Antibody Fv edits against a DUF2262 domain-containing protein

A glycine at the very end of the target chain lay within the site covered by the starting antibody Fv. The target was a DUF2262 domain-containing protein from an Armatimonadota bacterium. All structures and outcomes here came from computed predictions, not from measurements of affinity.

Target sequence: MEPFNFNDTTLGTLTWHSEYREWQGTVQITPTESIEVIISTGNDSSEPADALPEAREQWQTVLDALPKVRDAATAFCISRYCKVEPDHSLSDAEVADHLSMEGVTLQSGFLGAPTIMVHFSDGDLFGGHSVDVEMNGQGDIEGVFLNG

Starting Fv: VH: EVKLHQSGAELVNPGASVKISCKAPGYFFKSHWIEWVKQRPGHGLEWIGEIKPKKGKTNYNEKFKDKATFTADTSSNTAYMQLSSLTSDDSAVYYCAKGYRGYWGQGTTVTVSS VL: DIELTQSPSSMYASLGERVTITCKASQDIDGYLNWFQQKPGKSPKTLIYHASRLKDGVPSRFSGSGSGQDYSLIISSLEFEDMGIYYCLQGFYLRWTFGGGTKLELK

The predicted pose of the binder on its target:
């Protein structure tokens, strides 16, 4: 099936991509700031009722945890920068300024526990990797990782 | 389960060029490295290099810098690797791969006729 | 470049046997080590990423452990479909490098 749109009152306009088993769209962090969203279902179902109620809850979990998520990504980058740059010329604030939130992946609990991943650009601190903050469905941060 | 889709097998003459495609999910396409890997029997796996489609940033394994050229088309979420001046040593299966979570393409077999 | 030394290069094992494959990195790679399986004529299939994280859809008999320079892949009870070649891989220091592979054959 080719991509089609669905308008969700919370998540906005979403497009189903059967080749990736996911919905794709844009969500608002603030009234003026938005990022990309991927809702990964892990199956071929394009029925909104199968994934979107859970995705709305996951998105609210992200919004409630935004300061904590940004702090975790920043702390990870500061710690790694100190390890890989012994004469480190950047302050903690300057390291933090390299990060930008680019997206979020809301993984459906269809085949397992739901997972939330918040994606940051590293601003070329580490060669252009993504910095990913992984959360569970309760908003607890389970890890921060570099991703290629 | 494979999220990366590569172009089909190629049978080519020595001295020719071939261009292999790798289509990836749009969200991560621009912001993540797409890796290219060569596999030949008896030679293991060799990293050819990588492209980050945002601004077209590339890193090449020195062995392949005069052999491979990476490009990307962000509008179609497709990365490309062109192999030039083909010889029998270039006959191999070529993979694209993505991320430390380990997504692989299905592979593209290139056969350079003798 | 970071060298990955994989052991053994090949082995025979019986169904139901516990199998352990090791990978040693030439320097600390902070757990950024993946394990993948490749069957003849097939593309690589990732089993474990970041040392110990099981990829979705991979059977729970597969597990990974290790830190620093020393990593292991464990198959708790070997099944027939587990035959193939296993590789370790790292890729967070600009250049991907691969272990030499471990060919796993039925005894």
């Amino acid at each position: 099936m080719e991509p089609f749109n669905f308008n969700d009152t919370t998540l906005g306009t979403l497009t189903w991509h059967s080749e990736y088993r996911e919905w794709q769209g844009t969500v608002q962090i603030t009234p003026t700031e938005s990022i990309e969203v991927i809702i990964s279902t892990g199956n071929d179902s394009s029925e909104p009722a199968d994934a979107l109620p859970e995705a709305r809850e996951q998105w609210q979990t992200v919004l409630d945890a935004l300061p904590k998520v940004r702090d975790a990504a920043t702390a990870f980058c500061i710690s790694r920068y100190c390890k890989v740059e012994p004469d480190h010329s950047l302050s903690d604030a300057e390291v933090a300024d390299h990060l930008s939130m680019e997206g979020v992946t809301l993984q459906s609990g269809f085949l397992g526990a739901p997972t939330i991943m918040v994606h940051f650009s590293d601003g070329d601190l580490f060669g252009g990797h993504s910095v990913d903050v992984e959360m569970n469905g309760q908003g607890d941060i389970e890890g921060v990782f570099l991703n290629g | 389960e494979v999220k990366l889709h590569q172009s089909g097998a190629e049978l080519v003459n020595p001295g020719a060029s071939v261009k292999i495609s790798c289509k990836a999910p749009g969200y991560f396409f621009k912001s993540h490295w797409i890796e290219w890997v060569k596999q030949r029997p008896g030679h293991g796996l060799e990293w050819i290099g990588e492209i980050k489609p945002k601004k077209g940033k590339t890193n090449y394994n020195e062995k392949f810098k005069d052999k491979a050229t990476f490009t990307a088309d962000t509008s179609s979420n497709t990365a490309y690797m062109q192999l030039s001046s083909l010889t029998s040593d270039d006959s191999a299966v070529y993979y694209c791969a993505k991320g430390y979570r380990g997504y692989w393409g299905q592979g593209t077999t290139v056969t350079v006729s003798s | 470049d970071i060298e990955l030394t994989q052991s053994p290069s090949s082995m025979y094992a019986s169904l139901g046997e516990r199998v352990t494959i090791t990978c040693k990195a030439s320097q600390d790679i902070d757990g950024y080590l993946n394990w993948f399986q490749q069957k003849p004529g097939k593309s690589p299939k990732t089993l474990i990423y970041h040392a110990s994280r099981l990829k979705d859809g991979v059977p729970s008999r597969f597990s990974g452990s290790g830190s620093g320079q020393d990593y292991s892949l464990i198959i708790s009870s070997l099944e027939f479909e587990d035959m193939g070649i296993y590789y370790c891989l790292q890729g967070f220091y600009l250049r991907w490098t691969f272990g030499g592979g471990t060919k796993l054959e039925l005894k």

Binder residues are marked HC (heavy chain) or LC (light chain), and unmarked residues belong to the target. Numbering is sequential along each chain. Each trial was built on and compared with the incumbent, the best design up to that point.

Trial 1. HC p.Ser31Asp + HC p.Lys52Leu + LC p.Phe92Asn replaced residues that, respectively, hydrogen-bonded to Glu102, bonded to the Gly128 backbone and rested against Leu146. The variant was a poorer predicted binder and was dropped. In a shifted pose, HC Asp31 sat near Glu36, HC Leu52 only grazed Gly128, and HC Trp33 lost its backbone bond to the terminal Gly148. Repulsion between the acids and the lost hydrogen bonds probably outweighed a new bond from LC Asn92 to Arg80.

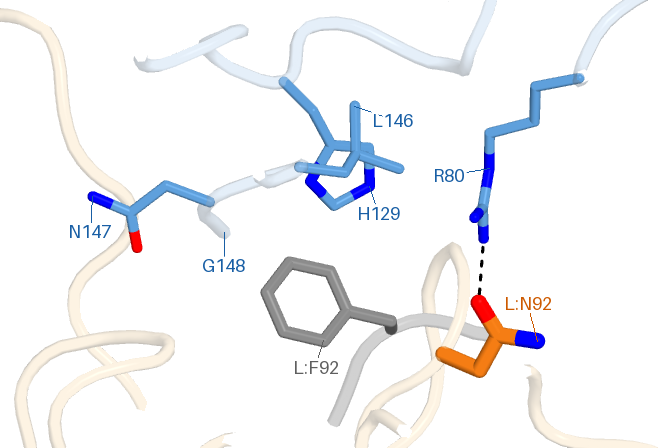
LC p.Phe92Asn near target Arg80 and Leu146, with the old side chain gray, the new one orange and target residues blue. The close-ups each come from a single predicted structure, whose polar contacts are dashed; the text counts only contacts that most of the models share.

Trial 2. In HC p.Tyr27Lys + HC p.Gly99Ser + LC p.Gly91Asp, the tyrosine had lain against Ile38 and His119, while the glycines had only brushed the target. Predicted binding was essentially unchanged, and the incumbent stayed. HC Lys27 found no lasting partner, but the Fv moved, bringing HC Trp33 against Gly128 and His129. That gain may have offset the lost tyrosine contacts.

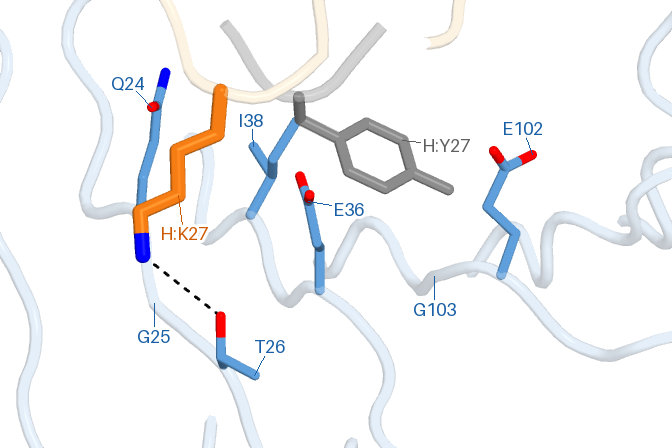
HC p.Tyr27Lys near target Glu36, Ile38 and Glu102.

Trial 3. HC p.Tyr27His + HC p.Phe28Leu + LC p.Phe92Tyr altered the HC rings covering Ile38 and His119 and the LC ring on Leu146. The set was predicted to impair binding and was not kept. The variant could not be placed reliably on the target, so no contacts were available to explain the result.

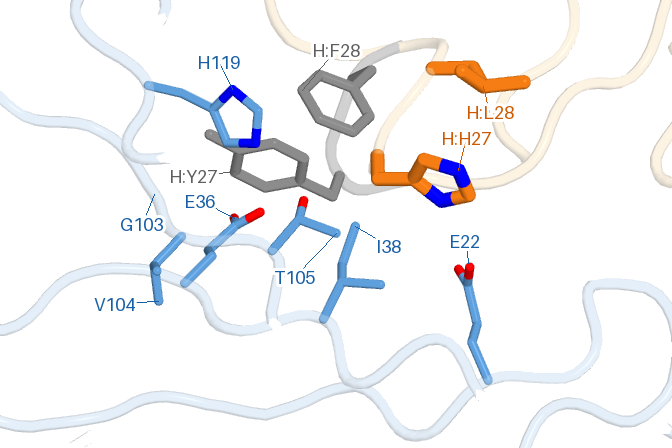
HC p.Tyr27His + HC p.Phe28Leu laid onto the earlier design's pose, near target Ile38 and His119.

Trial 4. LC p.Tyr32Arg + LC p.Arg53Tyr + LC p.Phe92Gln changed two aromatics touching Leu146 and an arginine that paired with Glu134 and leaned on Phe145. The edits were expected to reduce affinity and were discarded. LC Arg32 and LC Tyr53 still touched Leu146 and Phe145, respectively, but a hydrogen bond to the Leu146 backbone and the Glu134 salt bridge disappeared. These polar losses were a plausible cause.

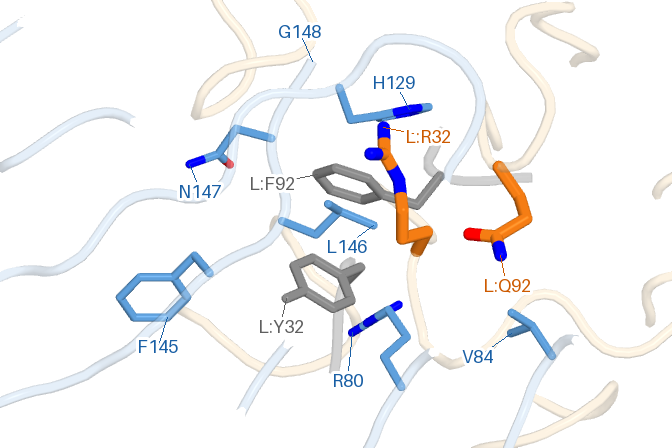
LC p.Tyr32Arg + LC p.Phe92Gln near target Arg80, Phe145 and Leu146.

Trial 5. HC p.Lys30Arg + LC p.Asp56Phe + LC p.Tyr93Val involved peripheral residues: the lysine had skimmed Glu36, the tyrosine had skimmed Arg80, and the aspartate had lacked a stable partner. Predicted binding remained about level, so the incumbent stood. HC Arg30 formed a salt bridge with Glu36 and LC Phe56 met Leu111 and Gly112, while HC Tyr100 left Phe145. The added edge contacts apparently brought little net benefit.

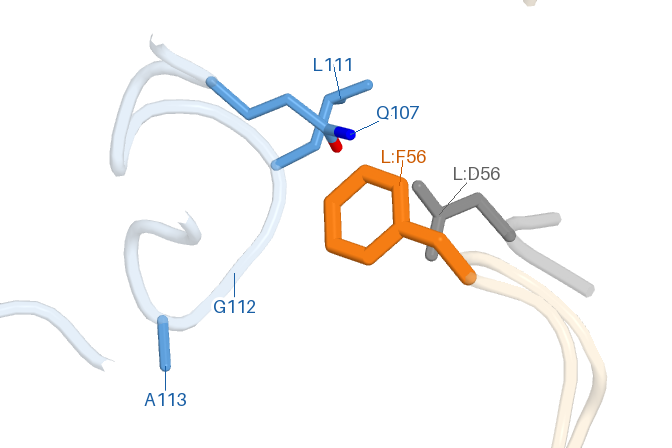
LC p.Asp56Phe near target Leu111 and Gly112.

Trial 6. HC p.His32Tyr + HC p.Trp33Phe + LC p.Tyr32Ser changed the two HC rings lying against Gly148 and the LC ring on Leu146. The tryptophan had also bonded to the Gly127 backbone. The combination was predicted to improve binding and became the incumbent. In a new pose, HC Tyr32 hydrogen-bonded to His119 and Asp132 and contacted Ser130, Asn147 and Gly148. HC Phe33 covered Gly128 and His129 and kept the backbone bond to Gly148. LC Ser32 bonded to Arg80, and LC Asp28 paired with Lys83. The longer reach of HC Tyr32 may have helped, as may the room left by the small serine, but no edit was tested alone.

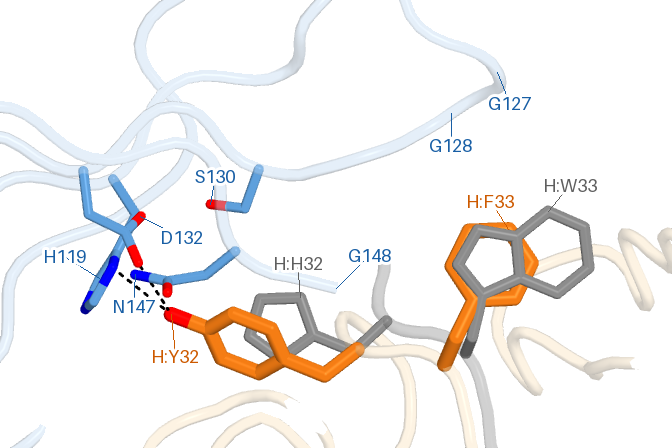
HC p.Trp33Phe + HC p.His32Tyr near target His119, Gly128, Asp132 and Gly148.

Trial 7. HC p.Phe33Leu + LC p.Asp30Asn + LC p.His50Tyr replaced the ring over Gly128, His129 and Gly148, an acid paired with Arg80 and Lys83, and a histidine bonded to Asn147. The result, a poorer predicted binder, was set aside. HC Leu33 kept the same neighbors but lost the Gly148 backbone bond, LC Asn30 made no salt bridges, and LC Tyr50 touched Asn147 without bonding to it. Contact alone seemed unable to replace these polar interactions.

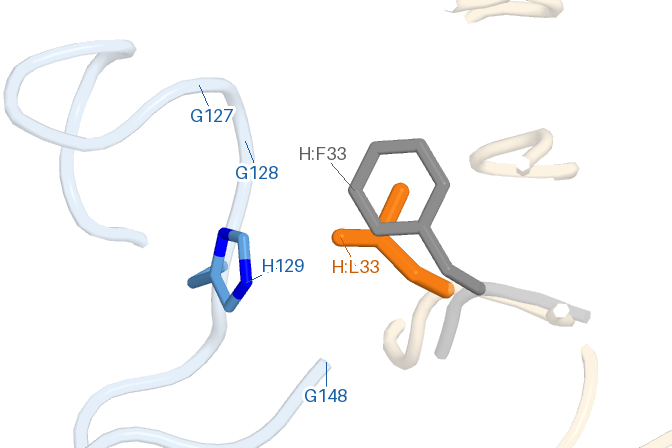
HC p.Phe33Leu near target Gly128, His129 and Gly148.

Trial 8. HC p.Phe33Trp + LC p.Arg53Asn + LC p.Tyr93Asp restored the original ring beside Gly148 and replaced an arginine engaging Glu134, Glu142 and Phe145 and a tyrosine now lying against Val84 and Phe126. This was expected to reduce affinity, and the incumbent was retained. HC Trp33 preserved the phenylalanine's contacts and added a bond to the Gly128 backbone, whereas both LC residues largely disengaged. The LC losses were therefore the likelier cause.

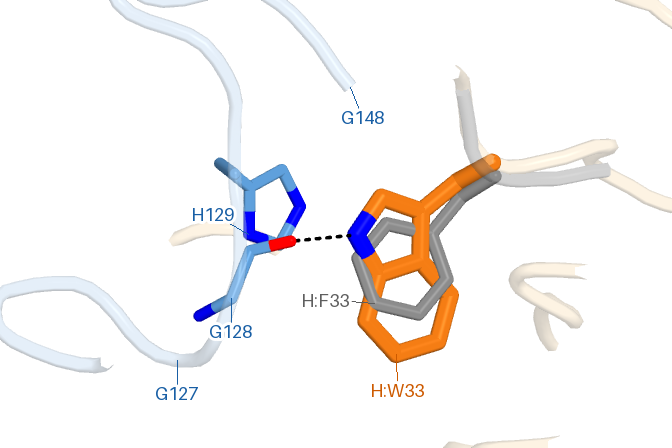
HC p.Phe33Trp near target Gly128, His129 and Gly148.

Trial 9. Before HC p.Phe28Ile + HC p.Phe33Tyr + LC p.Tyr93Gly, the first residue no longer held a steady contact, the second covered Gly128, His129 and Gly148, and the third met Val84 and Phe126. Predicted to impair binding, the edits were not carried forward. HC Ile28 remained free, and HC Tyr33 kept its contacts while adding a bond to the Gly127 backbone. Glycine left nothing to cover Val84 and Phe126, which probably contributed to the decline.

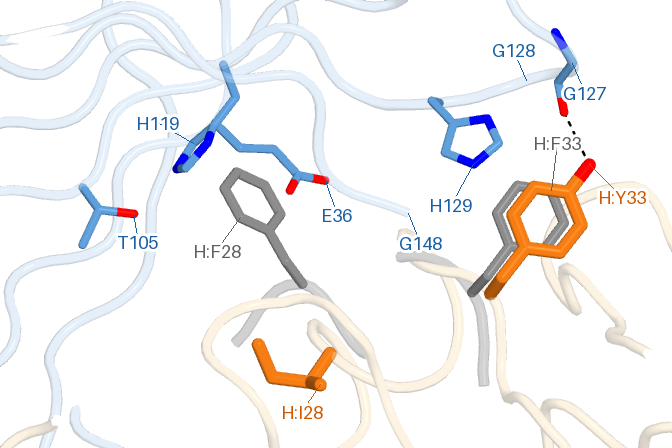
HC p.Phe33Tyr + HC p.Phe28Ile near target His119, Gly127 and Gly148.

Trial 10. HC p.Lys54Gly + LC p.Ser32Glu + LC p.Phe92Leu changed a lysine paired with Glu102, the serine bonded to Arg80, and a ring against Arg80 and Val84. The variant was a poorer predicted binder and was dropped. LC Glu32 gained a salt bridge to Arg80, but the Glu102 pairing vanished, LC Asp28 parted from Lys83, and LC Leu92 made only glancing contact. The new ion pair apparently could not repay those losses.

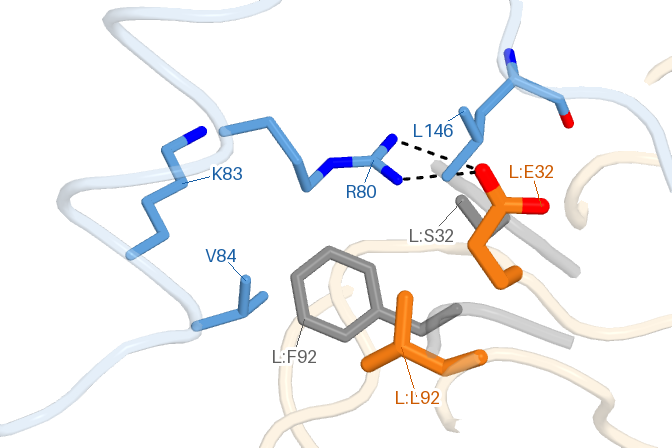
LC p.Phe92Leu + LC p.Ser32Glu near target Arg80, Lys83 and Val84.

Trial 11. HC p.Ser31Ala + HC p.Arg101Lys + LC p.Asp30Asn replaced a serine grazing Gly148, an arginine paired with Glu134, and the acid bridging Arg80 and Lys83. The incumbent stayed, as these edits were expected to reduce affinity. The salt bridges were lost, along with the bond from LC Ser32 to Arg80. Lysine kept the charge but perhaps lacked arginine's reach, while asparagine kept the shape of aspartate without its charge.

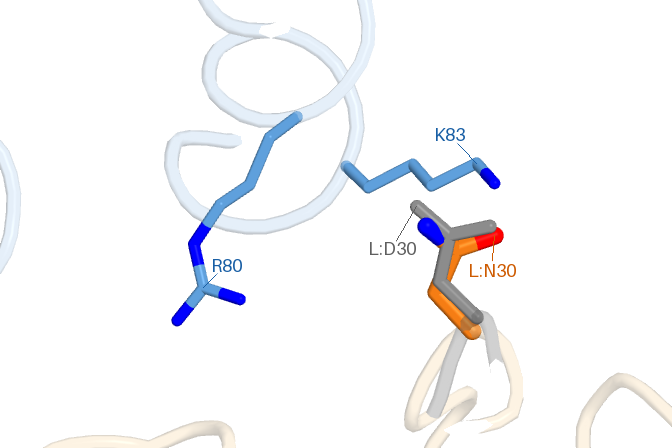
LC p.Asp30Asn near target Arg80 and Lys83.

Trial 12. HC p.Phe33Asn + HC p.Arg101Val + LC p.Ser32Val exchanged the ring on Gly148, the arginine at Glu134 and the serine at Arg80. This much poorer predicted binder was rejected. The Fv shifted, HC Asn33 offered only a bond to the Gly128 backbone, and the valines scarcely reached the target. Losing anchors in three parts of the site at once may explain the size of the fall.

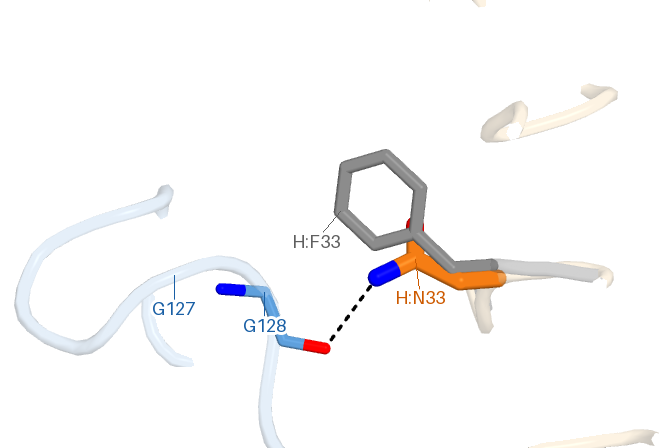
HC p.Phe33Asn near target Gly127 and Gly128, with the old binder laid onto the new pose.

Trial 13. HC p.Ser31Arg + HC p.Tyr100Phe + LC p.Gly31Asn changed the serine grazing Gly148, a tyrosine against Asn147, and a glycine without a stable partner. The edits were expected to enhance affinity, and the variant became the incumbent. HC Arg31 formed salt bridges with Glu36 and Glu102 and lay against His119. HC Phe100 touched Met117 as well as Asn147, while LC Asn31 stayed unengaged. A long cation plausibly suited the acidic patch that aspartate had faced in trial 1, although the added nonpolar contact could also have helped.

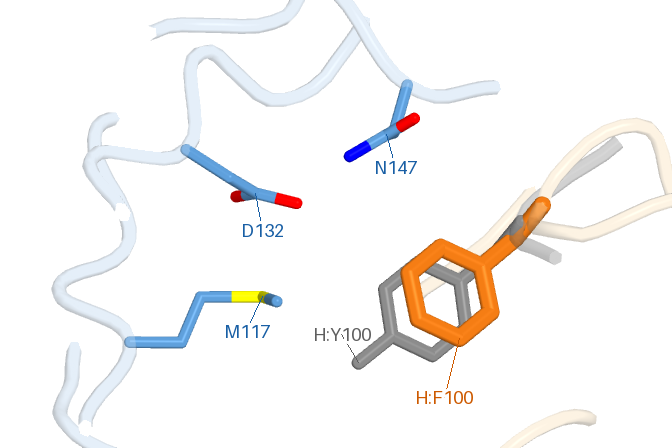
HC p.Tyr100Phe near target Met117, Asp132 and Asn147.

Trial 14. HC p.Lys30Arg + HC p.Gly99Ile + LC p.Tyr93Asp replaced two unengaged HC residues and the tyrosine on Val84. The set was predicted to impair binding and was not adopted. HC Arg30 only brushed Gln24 and Glu36, and HC Ile99 found no partner. LC Asp93 left Val84 and LC Asp28 lost its bridge to Lys83, suggesting a looser predicted hold on that helix.

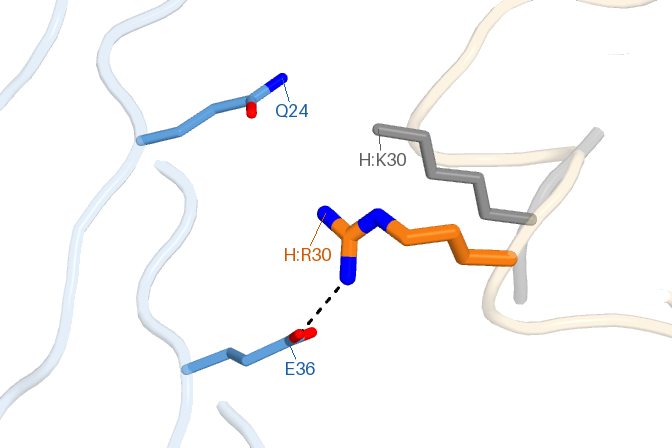
HC p.Lys30Arg near target Gln24 and Glu36.

The best design overall came from trial 13 and carried HC p.Ser31Arg + HC p.His32Tyr + HC p.Trp33Phe + HC p.Tyr100Phe + LC p.Gly31Asn + LC p.Tyr32Ser. It was a far better predicted binder than the start, with an interface modelled at moderate confidence.

Final Fv: VH: EVKLHQSGAELVNPGASVKISCKAPGYFFKRYFIEWVKQRPGHGLEWIGEIKPKKGKTNYNEKFKDKATFTADTSSNTAYMQLSSLTSDDSAVYYCAKGFRGYWGQGTTVTVSS VL: DIELTQSPSSMYASLGERVTITCKASQDIDNSLNWFQQKPGKSPKTLIYHASRLKDGVPSRFSGSGSGQDYSLIISSLEFEDMGIYYCLQGFYLRWTFGGGTKLELK

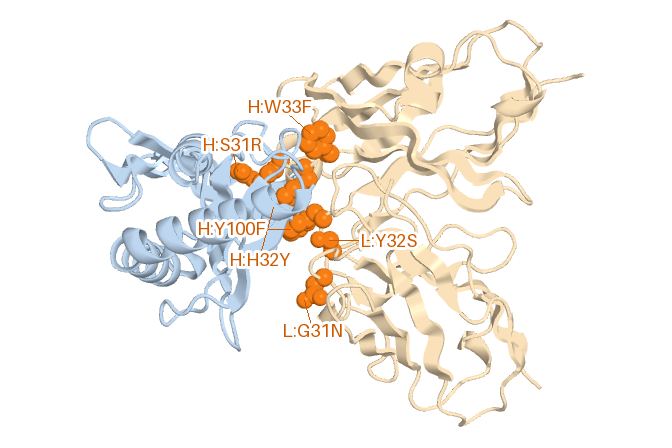
The whole final complex, with the target pale blue, the binder pale orange and side chains that differ from the start as orange spheres.

Around the target's terminus, the predictions favored aromatic residues: HC Tyr32 bonding to Asp132, HC Phe33 covering Gly128, His129 and Gly148 with its backbone bond intact, and HC Phe100 against Met117 and Asn147. Tryptophan and tyrosine also preserved the contacts at HC position 33, whereas leucine and asparagine lost the Gly148 bond.

Beyond this core, the predictions favored complementary charge, with HC Arg31 at Glu36 and Glu102, HC Arg101 and LC Arg53 at Glu134, and LC Asp28 and LC Asp30 along the helix bearing Arg80 and Lys83. A small polar LC Ser32 and the rings of LC Phe92 and LC Tyr93 completed the contact with that helix, while LC His50 bonded to Asn147. The predictions disfavored an acid near Glu36, removal of the salt bridges to Glu134 or the helix, and loss of the rings over Val84. Because every trial combined edits, each single-position preference remained an inference.